The most distinctive residue on this site is a tryptophan, the only one in the whole target. The target is a cysteine-rich CPXCG protein from Sulfurospirillum, and the sequence here may be one domain of it.

Target: MNHTLFDKTITCPYCWESFSIFIEPSLELGECYVEDCYVCCRPMEIYIASKDDDLIEIRIQRIEGNAF

The binder is an antibody Fv, a heavy and a light variable domain. Numbering runs sequentially along each chain. H: marks the binder's heavy chain and L: its light chain, while a residue with no prefix belongs to the target.

Starting design: VH: QVQLVQSGAEVKKPGSSVKVSCKASGYTFSDRAIHWVRQAPGQGLEWIGYILLGYDDLEYNQNFKDKATITADESTNTAYMELSSLRSEDTAFYFCARRHPTLDYWGQGTTVTVSS VL: DIQLTQSPSSLSASVGDRVTMSCKSSQSLLEEPGFANLFAWYQQKPGKAPKLLIYWVDTLQSGVPSRFSGSGSGTDFTLTISSLQPEDIATYYCHQDQSGYTFGGGTKLEIK

Computed backbone of the complex, before any changes:
């Protein structure tokens, strides 16, 4: 059913650094988890916005919203 | 289920202060910000500020930083907003709301009436 | 801070009509793939707190009827009610939390 972890390159909404994270395909649509940015250590909310076979779309935001 | 319950209506005289409470349940209180929003009678919505305990984060709308003081008590899952030096233009409905992913759950509102 | 301007300020329509209302931001909102666009719509009925309808421009909040939809990009955003119902009498507010936490002035919707 679910495949291996998805490797996604993301950009931190706080510090704008890019790096890879692993996304668990077992998460359902609309579920959120929090992961700290590897570079600045601030919390990123990561939502599963869509799932389609081997393709997962995510949406990332700051936990409190504001972007600089 | 997420629920925010606010304290009851307040009638205050000019120059006094008021402290409105917002008790949260159904989620981990320190993990999400509680925002405060004002609505003067017949008017739109105006953001006051937020508190996010898990990250020691607190921010105010510039227009309210000399008027409002936002605090929270994790042991009771309750956020507070104190308004000082009340004037008649502070008469409004005051709401608390949780942010996840934006302001998704709101308290029922607290009416603060400032009259002589 | 990003300012939001809603139009029209009031709107009257019949049950079953398709209703649209607009919100314009003073600056473009972020539209990068993989980032949330921090634009939302709220419904407020008299004497009640606002209720979240749509977040991220076009994502329907759980429990909100599918006749509500959002669209837009850049500075121009629209809320649509595909078939107006009597219970949709309310004031509708747009909101953004990308820069500041600001609301539009509202669109009051009435049934004629």
């Amino acid at each position: 059913m679910n495949h291996t972890l998805f490797d996604k390159t993301i950009t931190c909404p706080y510090c704008w650094e890019s790096f890879s994270i692993f996304i668990e395909p077992s998460l359902e649509l609309g579920e959120c988890y929090v992961e700290d940015c590897y570079v600045c250590c601030r919390p990123m909310e990561i939502y599963i916005a869509s799932k389609d076979d081997d393709l997962i779309e995510i949406r990332i935001q700051r936990i409190e919203g504001n972007a600089f | 289920q997420v629920q925010l319950v606010q304290s009851g209506a307040e009638v205050k005289k000019p120059g006094s202060s008021v402290k409105v409470s917002c008790k949260a349940s159904g989620y981990t209180f320190s993990d999400r910000a509680i925002h405060w929003v004002r609505q003067a009678p017949g008017q739109g919505l105006e953001w006051i500020g937020y508190i996010l305990l898990g990250y020691d984060d607190l921010e105010y709308n510039q227009n309210f930083k000399d008027k409002a003081t936002i605090t929270a008590d994790e042991s009771t899952n309750t956020a507070y907003m104190e308004l000082s030096s009340l004037r008649s233009e502070d008469t409004a409905f005051y709401f608390c709301a949780r942010r996840h992913p934006t302001l998704d759950y709101w308290g029922q509102g607290t009416t603060v009436t400032v009259s002589s | 801070d990003i300012q939001l301007t809603q139009s029209p300020s009031s709107l009257s329509a019949s049950v079953g009509d398709r209703v649209t209302m607009s919100c314009k931001s003073s600056q473009s909102l972020l539209e990068e793939p993989g980032f949330a666009n921090l634009f939302a719509w709220y419904q407020q009925k008299p004497g009640k707190a606002p209720k979240l309808l749509i977040y991220w421009v076009d994502t329907l909040q759980s429990g909100v009827p599918s006749r509500f939809s959002g669209s837009g990009s850049g500075t121009d955003f629209t809320l649509t009610i595909s078939s107006l119902q009597p219970e949709d009498i309310a004031t509708y507010y747009c909101h953004q939390d990308q820069s500041g936490y600001t609301f539009g002035g509202g669109t009051k919707l009435e049934i004629k």

That tryptophan is Trp16. In the starting model it meets L:Phe35, in the first light-chain loop (CDR-L1). Elsewhere the site offers acidic Glu45 and Glu64, aromatic Tyr47, and strand backbone around Ile60. H:Arg32 forms a salt bridge with Glu45, and H:Arg99 lies against Glu64. Every structure and outcome below is computed, not measured: the effect of each replacement is read from how a structure prediction model rates the interface. Each step is compared with the working design, the best one up to that point.

## Step 1: H:Tyr55, H:His100 and L:Gln98

Q: What happens with H:Tyr55→Leu / H:His100→Lys / L:Gln98→His, one replacement in each of CDR-H2, CDR-H3 and CDR-L3?

A: The trio comes out level in the prediction, so the working design stays as it is. H:Tyr55 touches Pro43 and Ile63; leucine keeps only Pro43. At 100, histidine and lysine both make only slight contact, near Cys32 and Tyr47. L:Gln98 loses its backbone pairing with Ala67. Meanwhile H:Arg99 gains a salt bridge with Glu64. Perhaps that attraction of opposite charges offsets the losses, though three changes at once hide their separate effects.

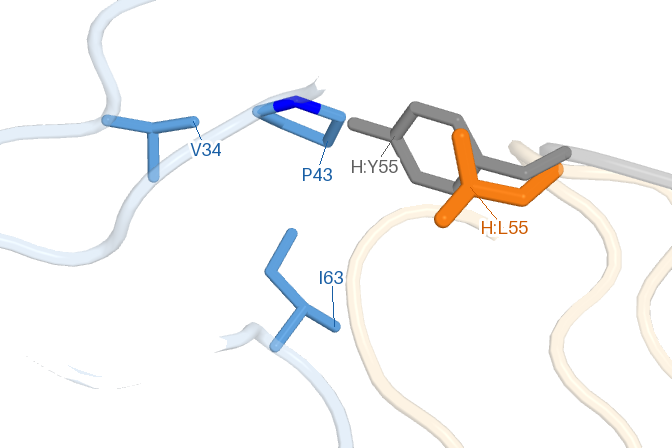
H:Tyr55→Leu beside target residues Val34, Pro43 and Ile63, with the old side chain in gray, the new one in orange and the target's residues in blue. Throughout, dashed lines are the polar contacts of just the one model drawn; the description keeps to bonds found in a majority of the models.

## Step 2: H:Pro101

Q: H:Pro101 sits in CDR-H3, against Tyr47. What does H:Pro101→Ala do?

A: It is predicted to strengthen binding, and alanine is carried forward. The proline lies against Tyr47, and its backbone hydrogen-bonds to Gln61. Alanine gives up the Tyr47 packing, keeps the Gln61 bond and adds a backbone hydrogen bond to Glu45. A likely reason is that alanine, lacking proline's ring, leaves the backbone freer to bond with the target.

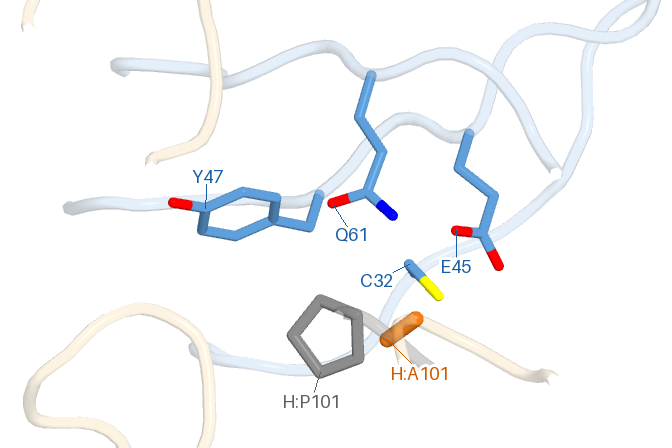
H:Pro101→Ala with target residues Cys32, Glu45, Tyr47 and Gln61.

## Step 3: L:Phe35

Q: In the working design L:Phe35, in CDR-L1, reaches Thr11, Pro13, Ile60 and Phe68. How does L:Phe35→Leu fare?

A: This replacement comes out ahead in the prediction and joins the working design. Leucine keeps Pro13 and Ile60 but lets go of Thr11 and Phe68. Across the interface, H:Arg99 forms a salt bridge with Glu64, and H:His100 now rests on Tyr47. The smaller side chain may simply fit better here, but the local contacts, which shrink, do not explain the gain by themselves.

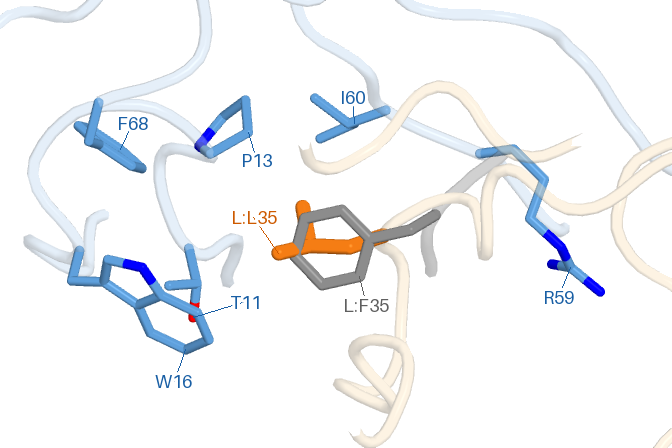
L:Phe35→Leu with target residues Thr11, Pro13, Trp16, Arg59, Ile60 and Phe68.

## Step 4: L:Glu32, L:Leu35 and L:Tyr101

Q: Suppose two phenylalanines enter CDR-L1 and a histidine enters CDR-L3: L:Glu32→Phe / L:Leu35→Phe / L:Tyr101→His. Where does that leave the design?

A: Far behind in the prediction, so none of the three is kept. L:Glu32 gives up a hydrogen bond to Thr11 but still lies against Trp16. L:Phe35 recovers Thr11 and Trp16 while losing Ile60. L:His101 only grazes Glu64 and Asn66, where tyrosine hydrogen-bonds to Glu64 and the backbone of Gly65. The H:Arg99 salt bridge with Glu64 also disappears. Lost polar and charged contacts may matter, but the step cannot say which replacement costs most.

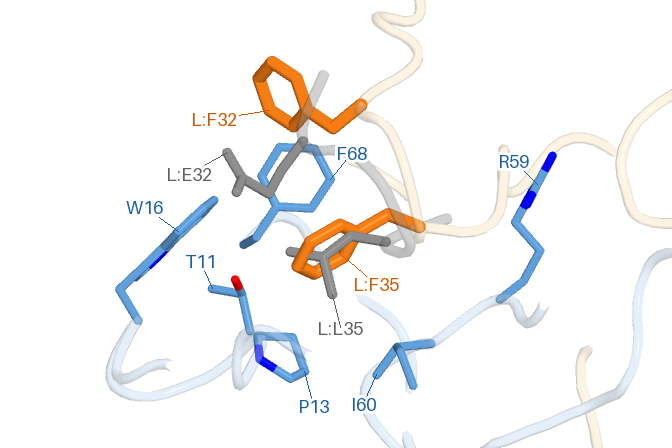
L:Leu35→Phe and L:Glu32→Phe with target residues Thr11, Pro13, Trp16, Arg59, Ile60 and Phe68.

## Step 5: H:Ala33

Q: H:Ala33, in CDR-H1, rests against Glu64. What if it grows, as H:Ala33→Tyr?

A: Tyrosine is predicted to weaken binding, and alanine stays. The new ring touches Ile63 as well as Glu64, yet H:His35 loses its hydrogen bond to Glu64 and H:Arg99 its salt bridge there. The inference is one of size: a large side chain at 33 seems to disturb the polar partners of Glu64.

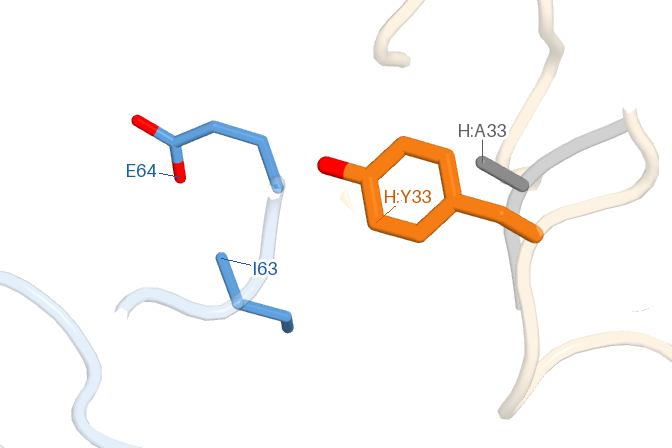
H:Ala33→Tyr with target residues Ile63 and Glu64.

## Step 6: L:Gly34

Q: L:Gly34, in CDR-L1, has no side chain and pairs with Ile60 through its backbone. Does L:Gly34→Asn change the picture?

A: The prediction comes out level, and glycine remains. Asparagine keeps the Ile60 pairing, and its side chain adds a hydrogen bond to the backbone of Thr9 plus contact with Ile10 and Ile58. Against that, L:Glu32 loses its hydrogen bond to Thr11. One polar contact gained and one lost may roughly cancel.

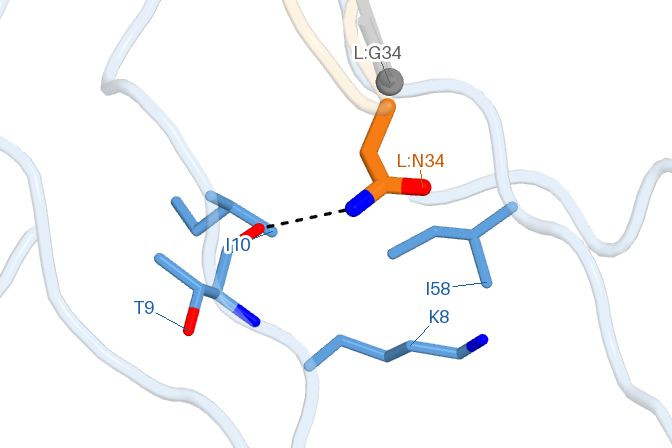
L:Gly34→Asn with target residues Lys8, Thr9, Ile10 and Ile58.

## Step 7: L:Tyr101

Q: L:Tyr101→His was part of step 4. What does it do alone?

A: Nothing much: it comes out level in the prediction, and tyrosine stays. The tyrosine's hydrogen bonds to Glu64 and to the backbone of Gly65 go, as does its packing on Gly65, leaving histidine with a passing touch on Glu64. In return, H:Tyr50 hydrogen-bonds to the backbone of Gly65. That substitute polar contact may make up the difference.

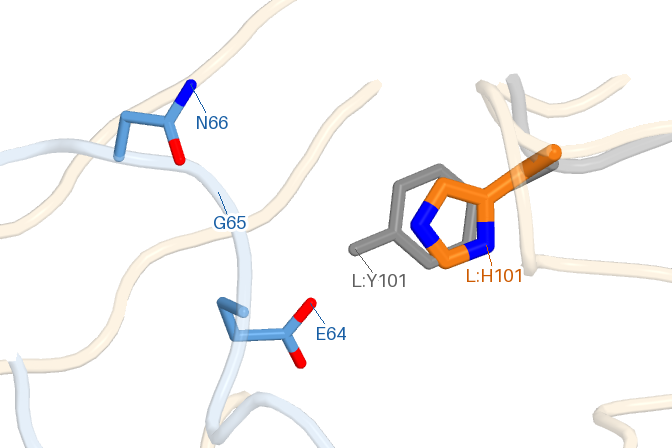
L:Tyr101→His with target residues Glu64, Gly65 and Asn66.

## Step 8: L:Ser99

Q: What follows from L:Ser99→Asn, in a stretch of CDR-L3 with no lasting contact to the target?

A: The replacement is level with the working design in the prediction, which stays unchanged. Neither serine nor asparagine holds a steady contact. Both are polar and uncharged, so a small effect is unsurprising where neither engages the target.

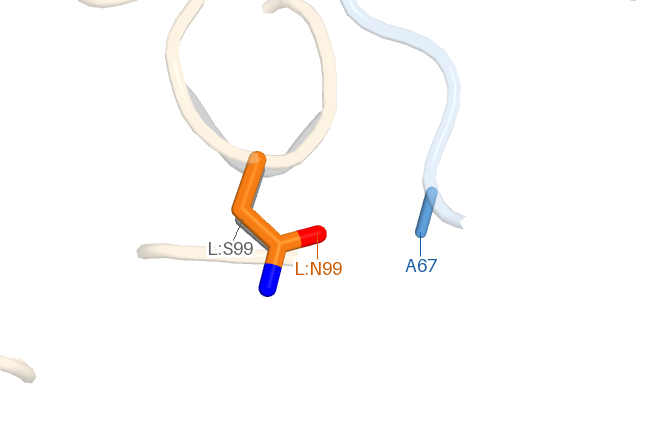
L:Ser99→Asn with target residue Ala67.

## Step 9: H:Asp57

Q: H:Asp57, in CDR-H2, comes near Glu64, another acid. What does H:Asp57→Gly achieve by removing that charge?

A: No gain or loss shows in the prediction, and aspartate stays. It only brushes Glu64 and Asn66, and glycine makes no steady contact at all. Two negative charges should repel, but here the approach may be too slight for its removal to count.

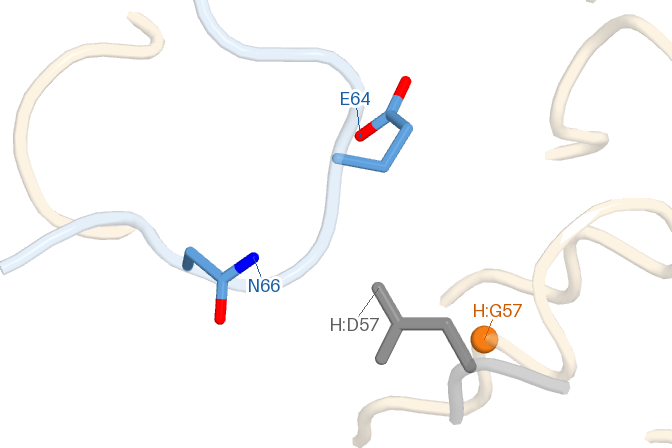
H:Asp57→Gly with target residues Glu64 and Asn66.

## Step 10: H:Tyr50, H:Arg99 and L:Trp56

Q: Three well-connected residues change together in H:Tyr50→Asn / H:Arg99→Trp / L:Trp56→Met. What is the result?

A: The trio falls far behind in the prediction and is not kept. Before, H:Tyr50 lies against Glu64, H:Arg99 forms a salt bridge with it, and L:Trp56, in CDR-L2, covers Tyr47 and Arg59 while hydrogen-bonding to Gln61. Afterwards the model gives no reliable placement, so new contacts cannot be compared. Tryptophan cannot replace arginine's positive charge, which may be part of the loss, but the three effects remain tangled.

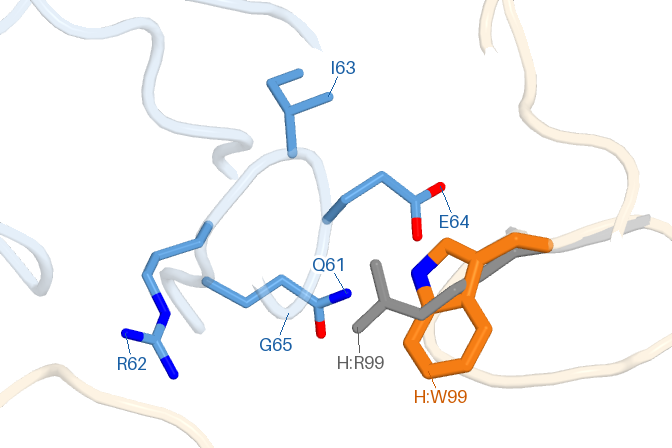
H:Arg99→Trp, laid onto the earlier design's pose, with target residues Gln61, Arg62, Ile63, Glu64 and Gly65.

## Step 11: H:Glu59

Q: H:Glu59 lies at the edge of CDR-H2 contact, close to Asn66. Does H:Glu59→Ile, trading charge for a greasy side chain, matter?

A: It comes out level in the prediction, so glutamate stays. A faint contact with Asn66 becomes a faint one with Ala67. L:Asp97 and L:Gly100 gain backbone pairings with Asn66, yet the outcome does not move, and the contacts do not show why.

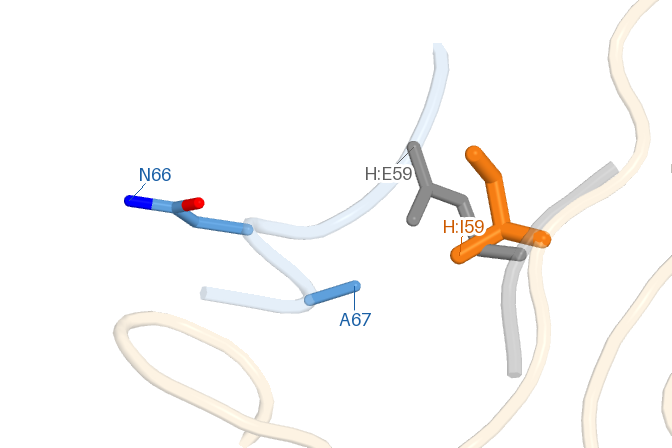
H:Glu59→Ile with target residues Asn66 and Ala67.

## Step 12: L:Glu32

Q: L:Glu32→Phe also appeared in step 4. How does it behave by itself, next to Trp16?

A: Alone, it holds level in the prediction, and glutamate is retained. The acid's hydrogen bond to Thr11 is exchanged for packing on Thr11, while contact with Trp16 persists. Aromatic contact may stand in for the lost polar one. By itself, then, this replacement does not reproduce the large drop of step 4.

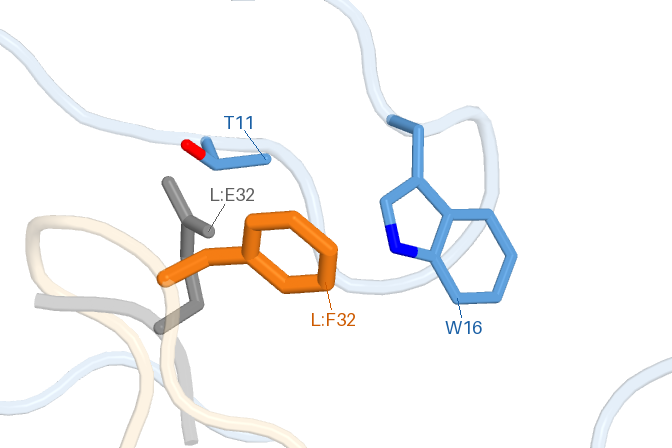
L:Glu32→Phe with target residues Thr11 and Trp16.

## Step 13: H:Ala101, L:Gly34 and L:Leu38

Q: Can three modest changes in size or shape, H:Ala101→Met / L:Gly34→Ala / L:Leu38→Ile, be absorbed together?

A: Together they are predicted to weaken binding, and the working design is unchanged. H:Met101 still touches Tyr47 and its backbone still bonds to Gln61, but the backbone bond to Tyr47 is gone. L:Ala34 adds contact with Ile58 and keeps the Ile60 pairing; L:Ile38 still rests on Gln61. L:Glu32 loses its hydrogen bond to Thr11. Fewer hydrogen bonds at these two places may contribute, but no single replacement can be blamed.

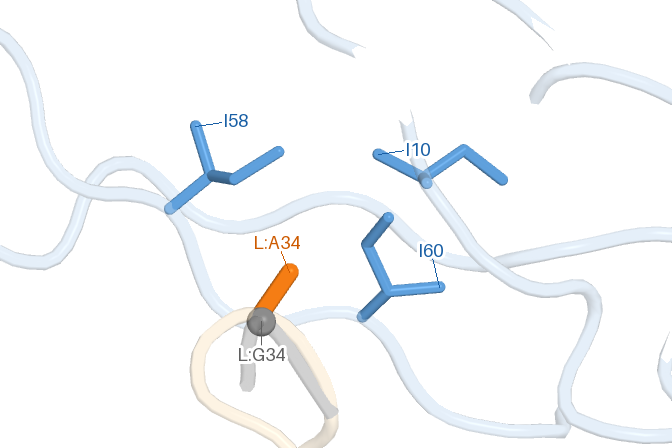
L:Gly34→Ala with target residues Ile10, Ile58 and Ile60.

## Step 14: L:Ala36

Q: L:Ala36, in CDR-L1, pairs with the backbone of Ile60. What does the much larger side chain of L:Ala36→Phe bring?

A: A large predicted weakening, so alanine stays. Phenylalanine keeps the Ile60 pairing and adds contacts with Tyr47, Arg59, Ile60 and Gln61. However, H:His100 and H:Ala101 both lose their contacts with Tyr47. The ring is probably too bulky here, claiming space that CDR-H3 had been using.

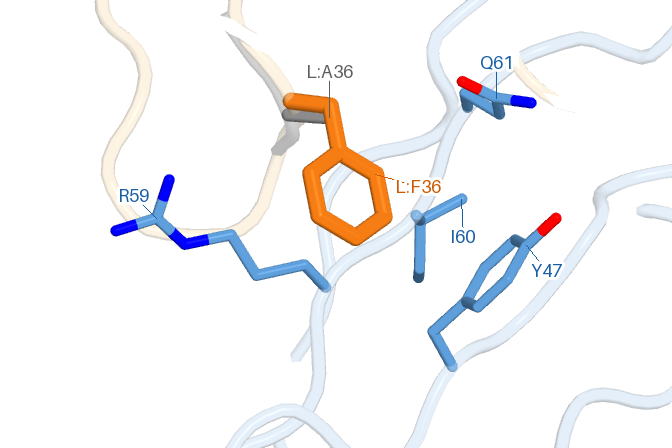
L:Ala36→Phe with target residues Tyr47, Arg59, Ile60 and Gln61.

## Step 15: H:Tyr50

Q: With H:Tyr50→His, CDR-H2 offers Glu64 a smaller ring. Is that enough?

A: Enough to stay level in the prediction, though not to replace the tyrosine. Histidine only skims Glu64, where tyrosine lies firmly against it. H:Arg99 loses its hydrogen bond to the backbone of Ile63, but its salt bridge with Glu64 is not among the losses. That surviving charge pair may be what holds the outcome steady.

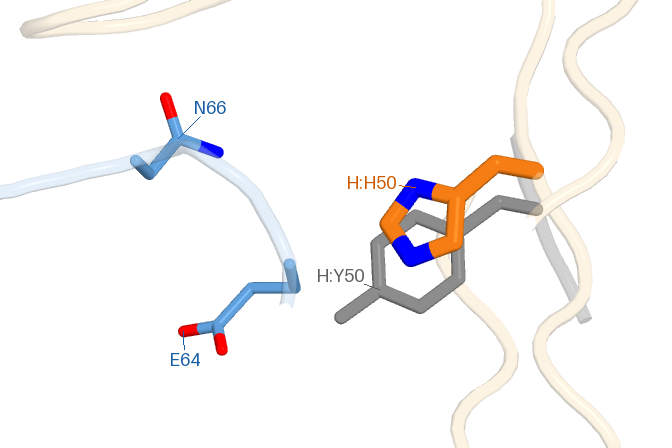
H:Tyr50→His with target residues Glu64 and Asn66.

## Step 16: H:Tyr55, H:Arg99 and L:Ala36

Q: What comes of H:Tyr55→Phe / H:Arg99→Asn / L:Ala36→Val, which touches CDR-H2, CDR-H3 and CDR-L1 at once?

A: The combination comes out far behind in the prediction and is dropped. H:Phe55 still reaches Pro43 and Ile63. H:Asn99 barely meets Ile63 and Glu64, and the salt bridge is lost. L:Val36 keeps its backbone pairing and spreads over Arg59, Ile60 and Gln61. Asparagine has no charge to offer Glu64, a plausible source of loss, but the added bulk at L:36 could contribute too.

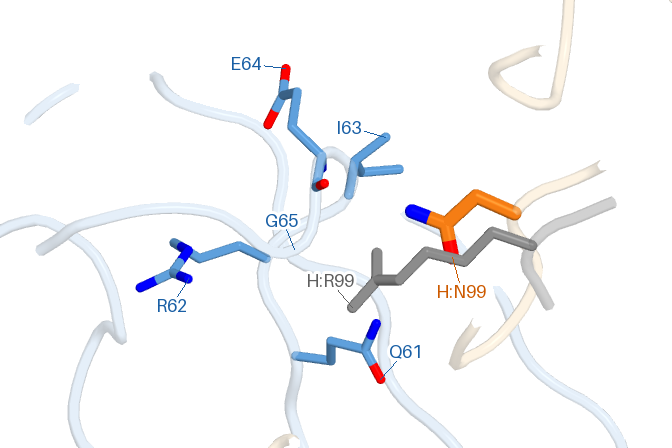
H:Arg99→Asn with target residues Gln61, Arg62, Ile63, Glu64 and Gly65.

## Step 17: H:Tyr50, L:Leu38 and L:Gly100

Q: How does H:Tyr50→Phe / L:Leu38→Ser / L:Gly100→Ala, spread over CDR-H2, CDR-L1 and CDR-L3, compare?

A: It comes out behind in the prediction, and the working design stands. H:Phe50 still lies against Glu64. L:Ser38 exchanges leucine's packing on Gln61 for a hydrogen bond to Asn66, and L:Ala100 merely grazes Ala67 and Phe68. Serine's small polar side chain may be a poor stand-in for leucine, but the step does not isolate it.

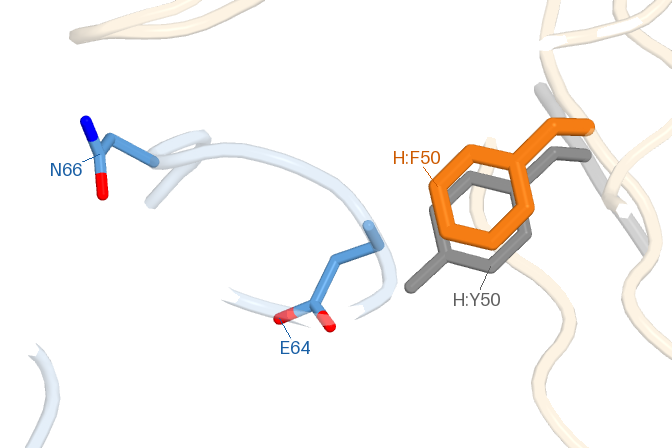
H:Tyr50→Phe with target residues Glu64 and Asn66.

## Step 18: H:Asp57, L:Glu32 and L:Gly34

Q: L:Gly34→Asn returns from step 6, now in company: H:Asp57→Ser / L:Glu32→Gly / L:Gly34→Asn. What does the group do?

A: As a group they are predicted to strengthen binding, and all three are carried forward. L:Gly32 gives up the Thr11 hydrogen bond and the Trp16 packing. L:Asn34 hydrogen-bonds to the backbone of Thr9, touches Ile58 and keeps its pairing with Ile60. Neighboring L:Pro33 now rests on Thr9 and pairs with the backbone of Thr11. H:Ser57 only grazes Ala67. These new polar contacts along the strand may outweigh the losses, but credit belongs to the group, since L:Gly34→Asn alone came out level.

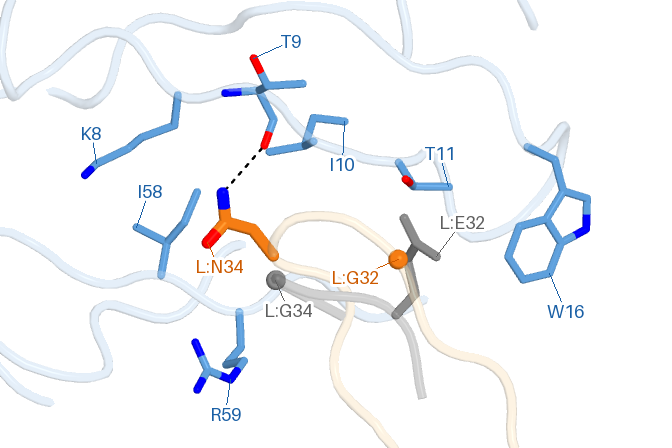
L:Gly34→Asn and L:Glu32→Gly with target residues Lys8, Thr9, Ile10, Thr11, Trp16, Ile58 and Arg59.

## The final design

The working design after the last step is the overall best, and comes out far ahead of the start in the prediction. It carries H:Asp57→Ser, H:Pro101→Ala, L:Glu32→Gly, L:Gly34→Asn and L:Phe35→Leu.

Final design: VH: QVQLVQSGAEVKKPGSSVKVSCKASGYTFSDRAIHWVRQAPGQGLEWIGYILLGYDSLEYNQNFKDKATITADESTNTAYMELSSLRSEDTAFYFCARRHATLDYWGQGTTVTVSS VL: DIQLTQSPSSLSASVGDRVTMSCKSSQSLLEGPNLANLFAWYQQKPGKAPKLLIYWVDTLQSGVPSRFSGSGSGTDFTLTISSLQPEDIATYYCHQDQSGYTFGGGTKLEIK

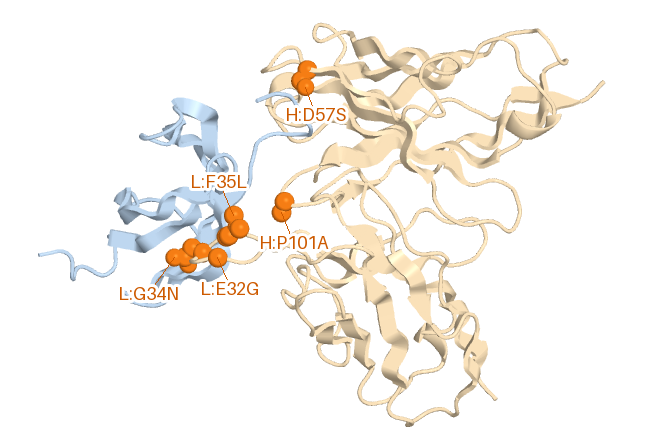
The whole final complex, with the target in pale blue, the binder in pale orange and the side chains that differ from the start as orange spheres.

## What this target wants from a binder

The predictions favor a positive charge facing Glu64. H:Arg99 supplies it, and both steps that removed it fell far behind, though always in company. H:Arg32 plays a similar part at Glu45 but was never varied. Around Glu64, a small residue at H:33 is favored over tyrosine, while H:50 tolerates histidine.

Near Tyr47 and Gln61, alanine at H:101 is favored over proline; methionine was tried only within a weaker trio. L:Trp56 spans Tyr47, Arg59 and Gln61, and its one replacement came in a group that fell far behind, so keeping it is the cautious choice.

Along the target's strand, CDR-L1 does best with compact side chains and an intact backbone. Leucine is favored over phenylalanine at L:35, and L:36 should stay small: phenylalanine alone was costly there. Asparagine at L:34 is at least tolerated and belongs to the best group. Leucine at L:38 looks worth keeping, with less certainty.

What to avoid, then, is bulk at H:33 or L:36 and the loss of positive charge opposite Glu64. Positions with only faint contact, such as L:99 and H:59, offered little to gain in the replacements tried. Whether any of these designs truly binds remains unknown.